The binder covers a surface of a deazaflavin-dependent nitroreductase from Actinomycetes where greasy loops meet helical tyrosines and a cluster of arginines.

Target: MESDATATDFNQPVIDEFRAHGGRVGGMFEGATLALLTTTGARTGRRRSSPVGWVSVDGRHVVVASAGGAPANPSWYTNLVADPRLTVENGTDTYAATAEILRGQDRADLWDRVIAVAPGYADYQNRTAREIPLIVIRRQ

Starting minibinder: RKSPEELRERLEEAEEGLEDYINALYDAAGLQSDKPPRVSREEVEREVEEPYEEYRRYAESLL

Predicted complex (target, then binder):
């Protein structure tokens, strides 16, 4: 039994497969366009890599802090609020980036474009009272 | 044999990884426009989230 990876880190197999296969992950992820975001832990200072959905609309790259409609934002989003600098992996590209959290009408307009291409996120928004954050990823 | 402090640290790491993993699966479901979808939110909730939540409660009971 691979004690460190199998019992305590559910992400590592996904990350390994992503990196080995040009950003593609099979199984329940089959067909999904993903990125790996490496963020700085807001409480720990420790770098952590998180697979996330990767949306391209209007020439912008967007990640959605949906957590499936859960009442709390995902931790990777909280990390980006504390430190917007990150490393992005998408396909075989790896680059430094900055997160821009959209607000107000800019967020509302982009949200409409996002759910047009990724309609499941609209369902997640209906399940929660929090406004699901949209984050534009800007390559440095 | 692992100490209680070491087990607590491993549980914290597992919870962080589990959160990311489940949320990524919800992203995979949310991105879909296919009909029928290849994976549904309900499938992720039932097949992944609920069983791992049971595991988490059991592991915490050992502390």
């Amino acid at each position: 039994m691979e004690s460190d990876a199998t019992a305590t880190d559910f992400n590592q197999p996904v990350i390994d497969e992503f990196r080995a296969h040009g950003g593609r992950v099979g199984g329940m992820f089959e067909g999904a366009t993903l990125a790996l975001l490496t963020t700085t832990g807001a409480r720990t200072g420790r770098r952590r890599s998180s697979p996330v959905g990767w949306v391209s609309v209007d020439g912008r790259h967007v990640v959605v802090a949906s957590a499936g409609g859960a009442p709390a934002n995902p931790s990777w989003y909280t990390n980006l609020v504390a430190d917007p600098r990150l490393t992005v992996e998408n396909g075989t590209d790896t680059y430094a980036a900055t997160a821009e959290i959209l607000r107000g009408q800019d967020r509302a307009d982009l949200w409409d474009r996002v759910i047009a291409v990724a309609p499941g996120y609209a369902d997640y928004q209906n399940r929660t009272a929090r406004e699901i954050p949209l984050i534009v990823i800007r390559r440095q | 044999r692992k100490s209680p402090e070491e087990l607590r640290e491993r549980l914290e790491e597992a919870e962080e990884g589990l959160e990311d993993y489940i949320n990524a699966l919800y992203d995979a479901a949310g991105l879909q426009s296919d009909k029928p979808p290849r994976v549904s939110r309900e499938e992720v909730e039932r097949e992944v989230e609920e069983p791992y939540e049971e595991y988490r409660r059991y592991a915490e009971s050992l502390l």

All structures and binding outcomes here are predicted, not measured. Residues are the binder's unless marked as the target's. Its first helix makes most of the interface, followed by a loop and, from about Arg41, a second helix. Each mutant is made from and compared with the baseline, the best design so far.

## Mutant 1

What follows from threonine in place of Ala14 and phenylalanine in place of Asp27, both in the first helix?

A large predicted loss. Ala14 touches target Thr8, while Asp27 hydrogen-bonds to target Gly53 and Tyr121. Phenylalanine cannot make those bonds, but the mutant's placement is too uncertain to interpret.

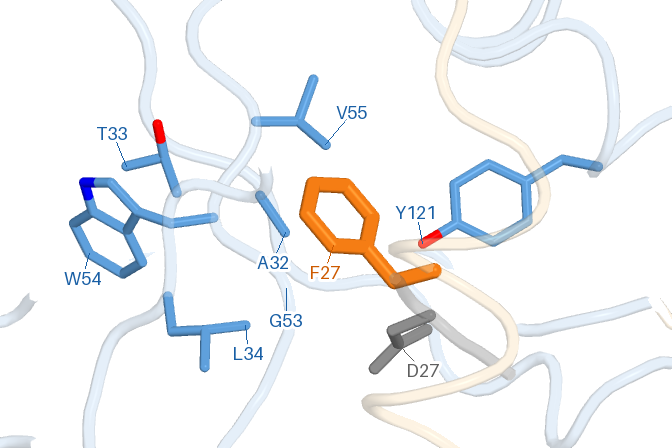
Phenylalanine (orange) in place of Asp27 (gray), with target Gly53 and Tyr121 (blue). Only one of the repeated predictions is pictured each time, with dashes for its possible hydrogen bonds; the text counts only contacts that most of the models share.

## Mutant 2

Do serine in place of Arg1 and asparagine in place of Lys35 matter?

The mutant ranks better and becomes the baseline. Neither loop position holds the target before or after. Glu12 gains a salt bridge to target Arg43 as Glu42 loses one to target Arg127, leaving the improvement unexplained.

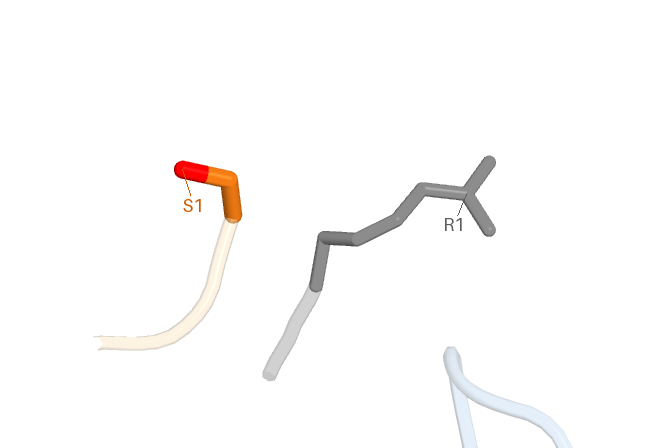
Serine in place of Arg1, with no target residue nearby.

## Mutant 3

How about aspartate in place of both Glu16 and Arg41, with isoleucine in place of Arg38?

Predicted affinity is lower, although Asp16 pairs with target Arg48 and Asp41 turns repulsion from target Arg127 into a salt bridge. Loop position 38 stays marginal. Asp20 loses packing against target Asn11, but no cause is clear.

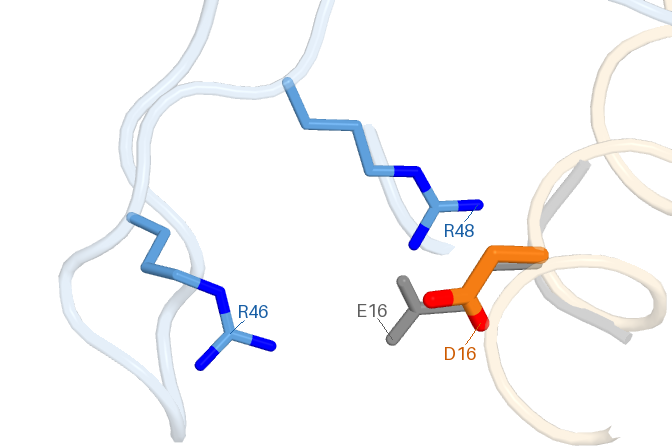
Aspartate in place of Glu16, near target Arg46 and Arg48.

## Mutant 4

What does alanine in place of both Gly30 and Pro51 do?

It is predicted to boost binding, and both mutations are kept. Position 30 trades backbone hydrogen bonds for packing against target Gly120, Tyr121 and Tyr124; position 51 still touches target Phe10. Alanine suits helices better than glycine or proline, so either mutation may help.

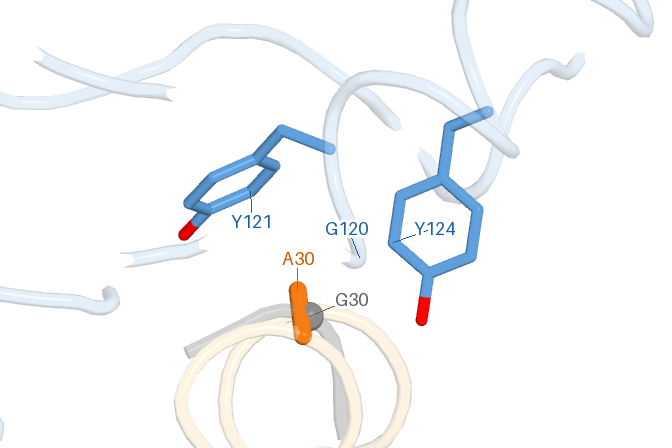
Alanine in place of Gly30, beside target Gly120, Tyr121 and Tyr124.

## Mutant 5

What of valine in place of Ala24, phenylalanine in place of Leu31 and histidine in place of Tyr58?

Predicted affinity hardly moves, so the baseline stays. Val24 adds target Val52 and Phe31 adds target Val55 and Ala118, while His58 loses target Asp4. More hydrophobic contact need not mean a net gain.

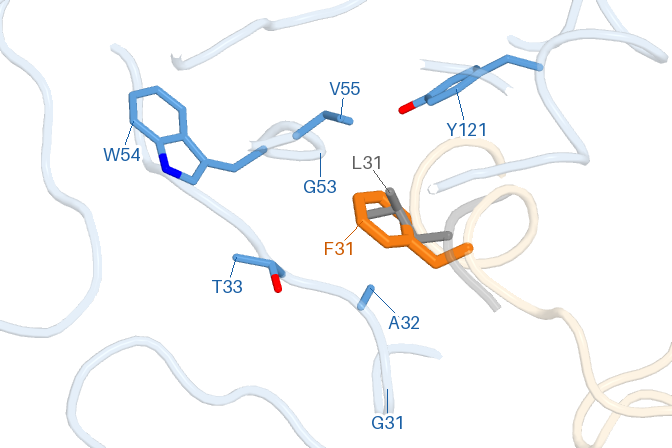
Phenylalanine in place of Leu31, near target Ala32, Gly53 and Val55.

## Mutant 6

How do phenylalanine in place of Ala51 and isoleucine in place of Tyr55 fare?

They rank far worse. Both second-helix positions still touch target Phe10, so the contacts offer no explanation; crowding around that ring is one possibility.

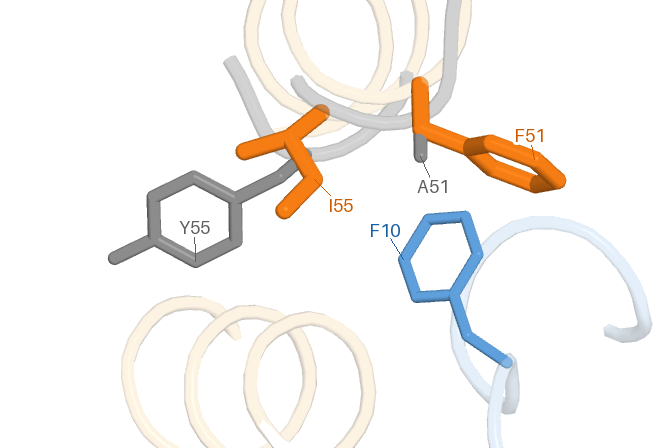
Phenylalanine in place of Ala51 and isoleucine in place of Tyr55, with target Phe10.

## Mutant 7

What happens with glycine in place of Glu19 and lysine in place of Glu47?

The ranking is about level, and neither is kept. Position 19 gives up its bonds to target Arg48 and Ser75, while Lys47 settles against target Met28. Those bonds may be dispensable, or their loss offset.

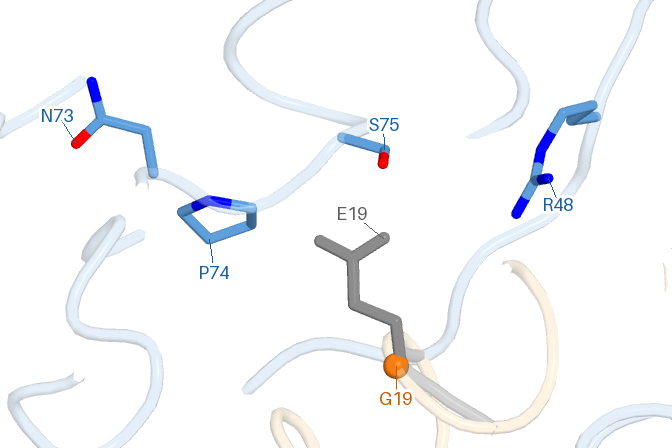
Glycine in place of Glu19, near target Arg48 and Ser75.

## Mutant 8

What about tyrosine in place of both Glu16 and Leu18, plus lysine in place of Glu54?

Predicted binding is similar, and the baseline stands. Tyr16 reaches target Ser75, but Tyr18 only grazes target Phe10, which position 54 still touches. The effects may cancel.

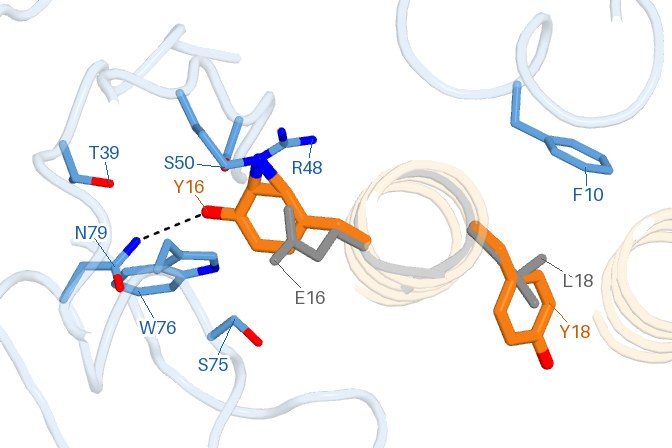
Tyrosine in place of Glu16 and Leu18, with target Phe10, Arg48 and Ser75.

## Mutant 9

Where do serine in place of both Gly17 and Asp34, and methionine in place of Leu18, lead?

To a predicted gain and a new baseline. Where glycine made little contact, Ser17 hydrogen-bonds to the backbone of target Thr8 and Phe10. Position 18 stays against that phenylalanine, and loop position 34 remains free. Ser17 is a plausible contributor, though never tested alone.

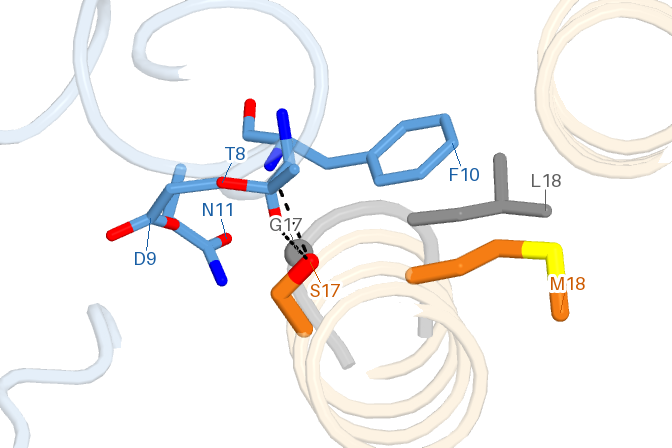
Serine in place of Gly17 and methionine in place of Leu18, along target Thr8 to Asn11.

## Mutant 10

What results from glycine in place of Ala14, glutamine in place of Ala51 and glutamate in place of Tyr58?

Predicted affinity is much lower. Positions 14 and 58 lose their packing against target Thr8, and polar Gln51 meets the greasy target Phe10. Glycine may also loosen the helix.

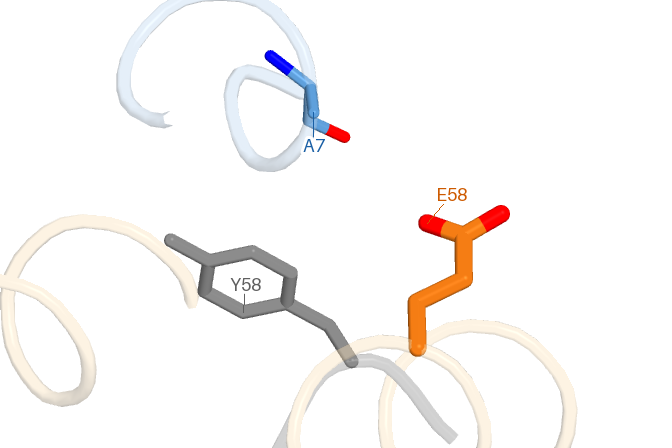
Glutamate in place of Tyr58, near target Ala7.

## Mutant 11

Does leucine in place of both Lys2 and Arg10 change anything?

It is predicted to diminish binding. Neither original residue holds the target in the baseline. Leu10 now touches target Ala7, but Asp20 loses contacts with target Ser50 and Ser75, perhaps a poor trade.

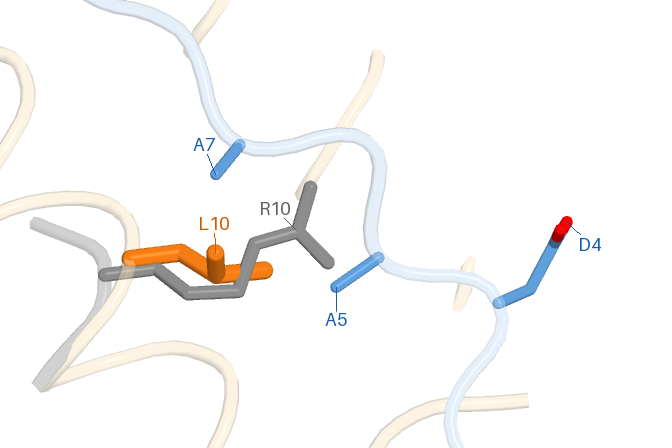
Leucine in place of Arg10, near target Asp4 and Ala7.

## Mutant 12

How do valine in place of Met18 and aspartate in place of Glu43 compare?

They rank worse, though their own contacts barely change. Valine is a poorer helix former, which might explain why nearby Glu12 and Glu16 lose contacts with target Arg43.

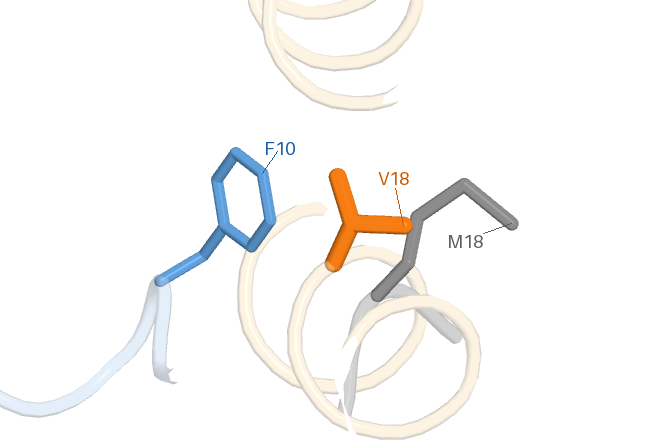
Valine in place of Met18, beside target Phe10.

## Mutant 13

What comes of phenylalanine in place of Asp27 with proline in place of Ser33?

A predicted loss. Phe27 gains greasy contacts with target Leu34 and Val55 but forfeits the hydrogen bonds to target Gly53 and Tyr121; loop position 33 stays free. Both mutants carrying Phe27 rank worse, suggesting those bonds matter.

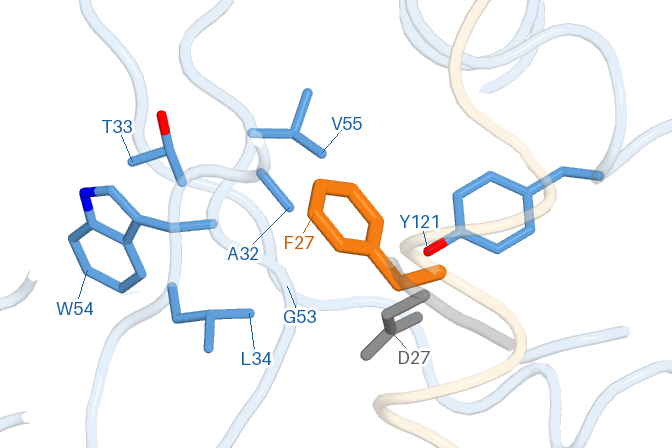
Phenylalanine in place of Asp27, among target Leu34, Gly53, Val55 and Tyr121.

## Mutant 14

What is the effect of glycine in place of Ala28 and glutamate in place of Arg38?

Predicted affinity falls sharply, and the binder shifts. Ala28's methyl contact with target Phe29 disappears, as do Arg38's contacts with target Gly27 and Glu30. That target glutamate may repel the new one.

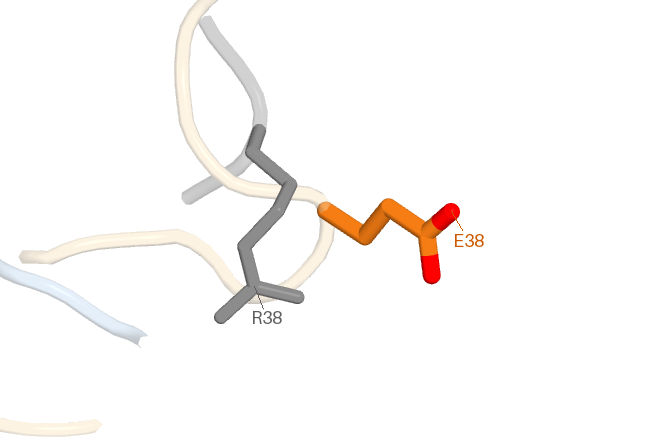
Glutamate in place of Arg38, with no target residue nearby.

## Mutant 15

How does the binder respond to proline in place of both Ser17 and Tyr58?

It ranks far worse. Ser17's hydrogen bonds vanish, along with Tyr58's packing against target Thr8. Proline lacks a backbone NH and probably disturbs both helices.

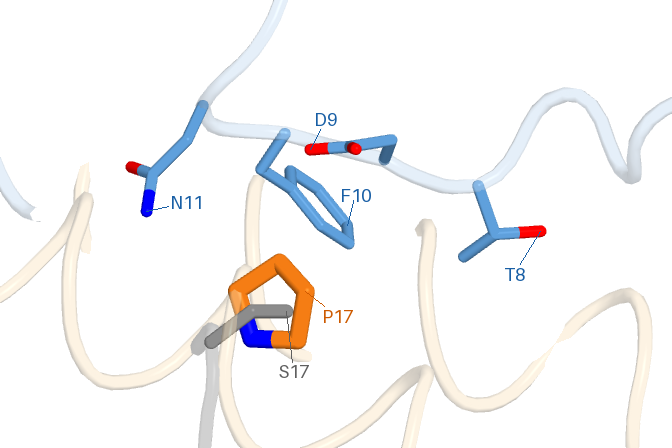
Proline in place of Ser17, along target Thr8 to Asn11.

## Mutant 16

What do leucine in place of Met18 and aspartate in place of Ala24 bring?

A large predicted loss, despite unchanged partners. Leu18 served in earlier baselines, so suspicion falls on Asp24, which puts a charge against the nonpolar target Phe29 and Pro51.

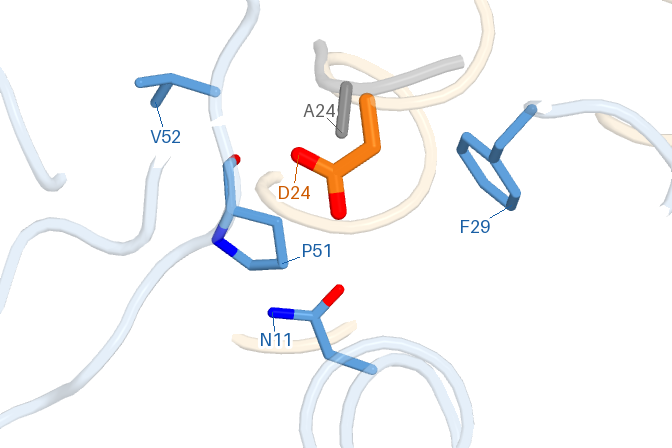
Aspartate in place of Ala24, near target Phe29 and Pro51.

## Mutant 17

And aspartate in place of Asn23 with leucine in place of Ala24?

Predicted affinity is essentially unchanged, and the baseline remains. Asp23 adds a hydrogen bond to target Trp76, and Leu24 reaches target Val14, Leu34 and Val52, while Tyr21 loses target Val14. The pocket apparently accepts nonpolar bulk.

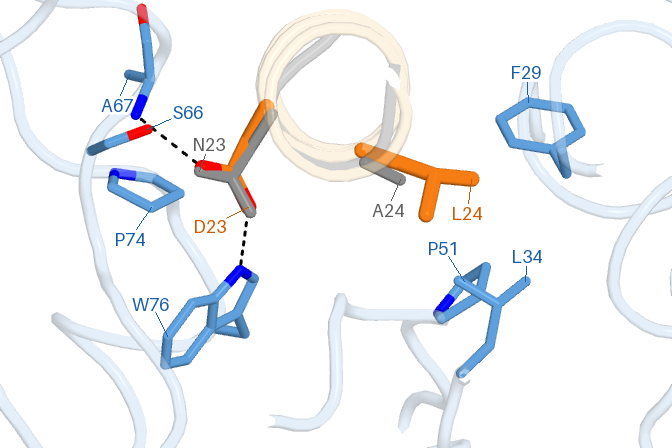
Aspartate in place of Asn23 and leucine in place of Ala24, with target Phe29 and Trp76.

## Mutant 18

What follows from aspartate in place of Glu9, histidine in place of Tyr21 and phenylalanine in place of Glu43?

Together they are predicted to diminish binding. The shorter Asp9 loses a salt bridge to target Arg43, and His21 misses target Val14. Phe43's new packing against target Met28 seems not to compensate.

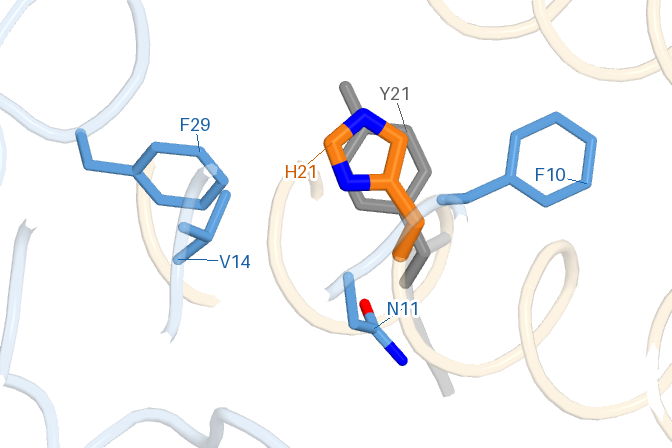
Histidine in place of Tyr21, near target Phe10, Val14 and Phe29.

## Mutant 19

How do tyrosine in place of Leu31 and tryptophan in place of Tyr58 rank?

Worse. Tyr31 adds hydrogen bonds to the backbone of target Thr33 and Trp54, and position 58 retains target Thr8. Glu12 and Glu16 lose contacts with target Arg43, perhaps because the larger rings nudge the helix.

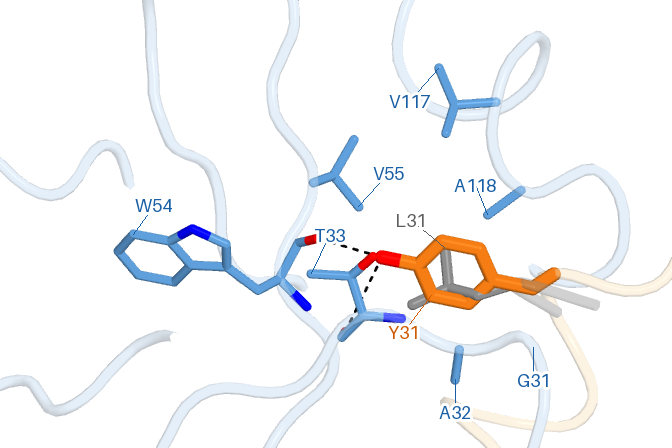
Tyrosine in place of Leu31, near target Thr33 and Trp54.

## What this target wants

Mutant 9 is the best design, ranking far better than the start: SKSPEELRERLEEAEESMEDYINALYDAAALQSSNPPRVSREEVEREVEEAYEEYRRYAESLL

It carries serine in place of Arg1, Gly17 and Asp34, methionine in place of Leu18, alanine in place of Gly30 and Pro51, and asparagine in place of Lys35.

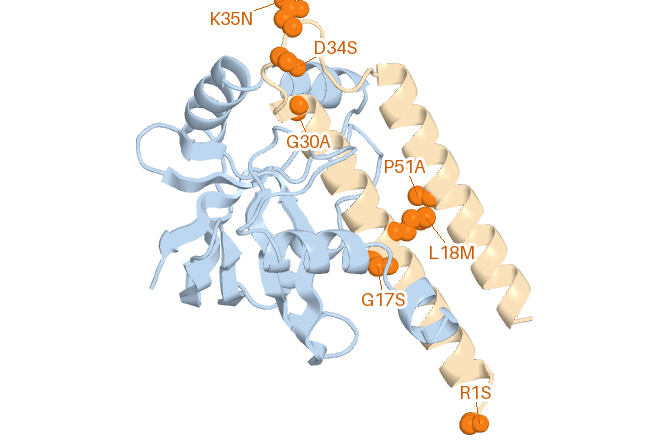
The final complex, with the target pale blue, the binder pale orange and mutated side chains as orange spheres.

The predictions favor a first helix that covers target Phe10, Met28 and Phe29 with nonpolar or aromatic side chains at 18, 21, 24, 25 and 28. Short polar residues anchor it: Ser17 to the backbone around target Phe10, Asp20 to target Ser50 and Ser75, and Asp27 to target Gly53 and Tyr121. Glutamates at 9, 12, 13 and 16 face the target's arginine cluster. Alanine suits 14, 30 and 51, with support from Arg38, Tyr55 and Tyr58.

Since mutations came in groups, individual blame is tentative, but the predictions disfavor charge at 24, phenylalanine at 27, bulk at 51, helical prolines and glycine at 14 or 28.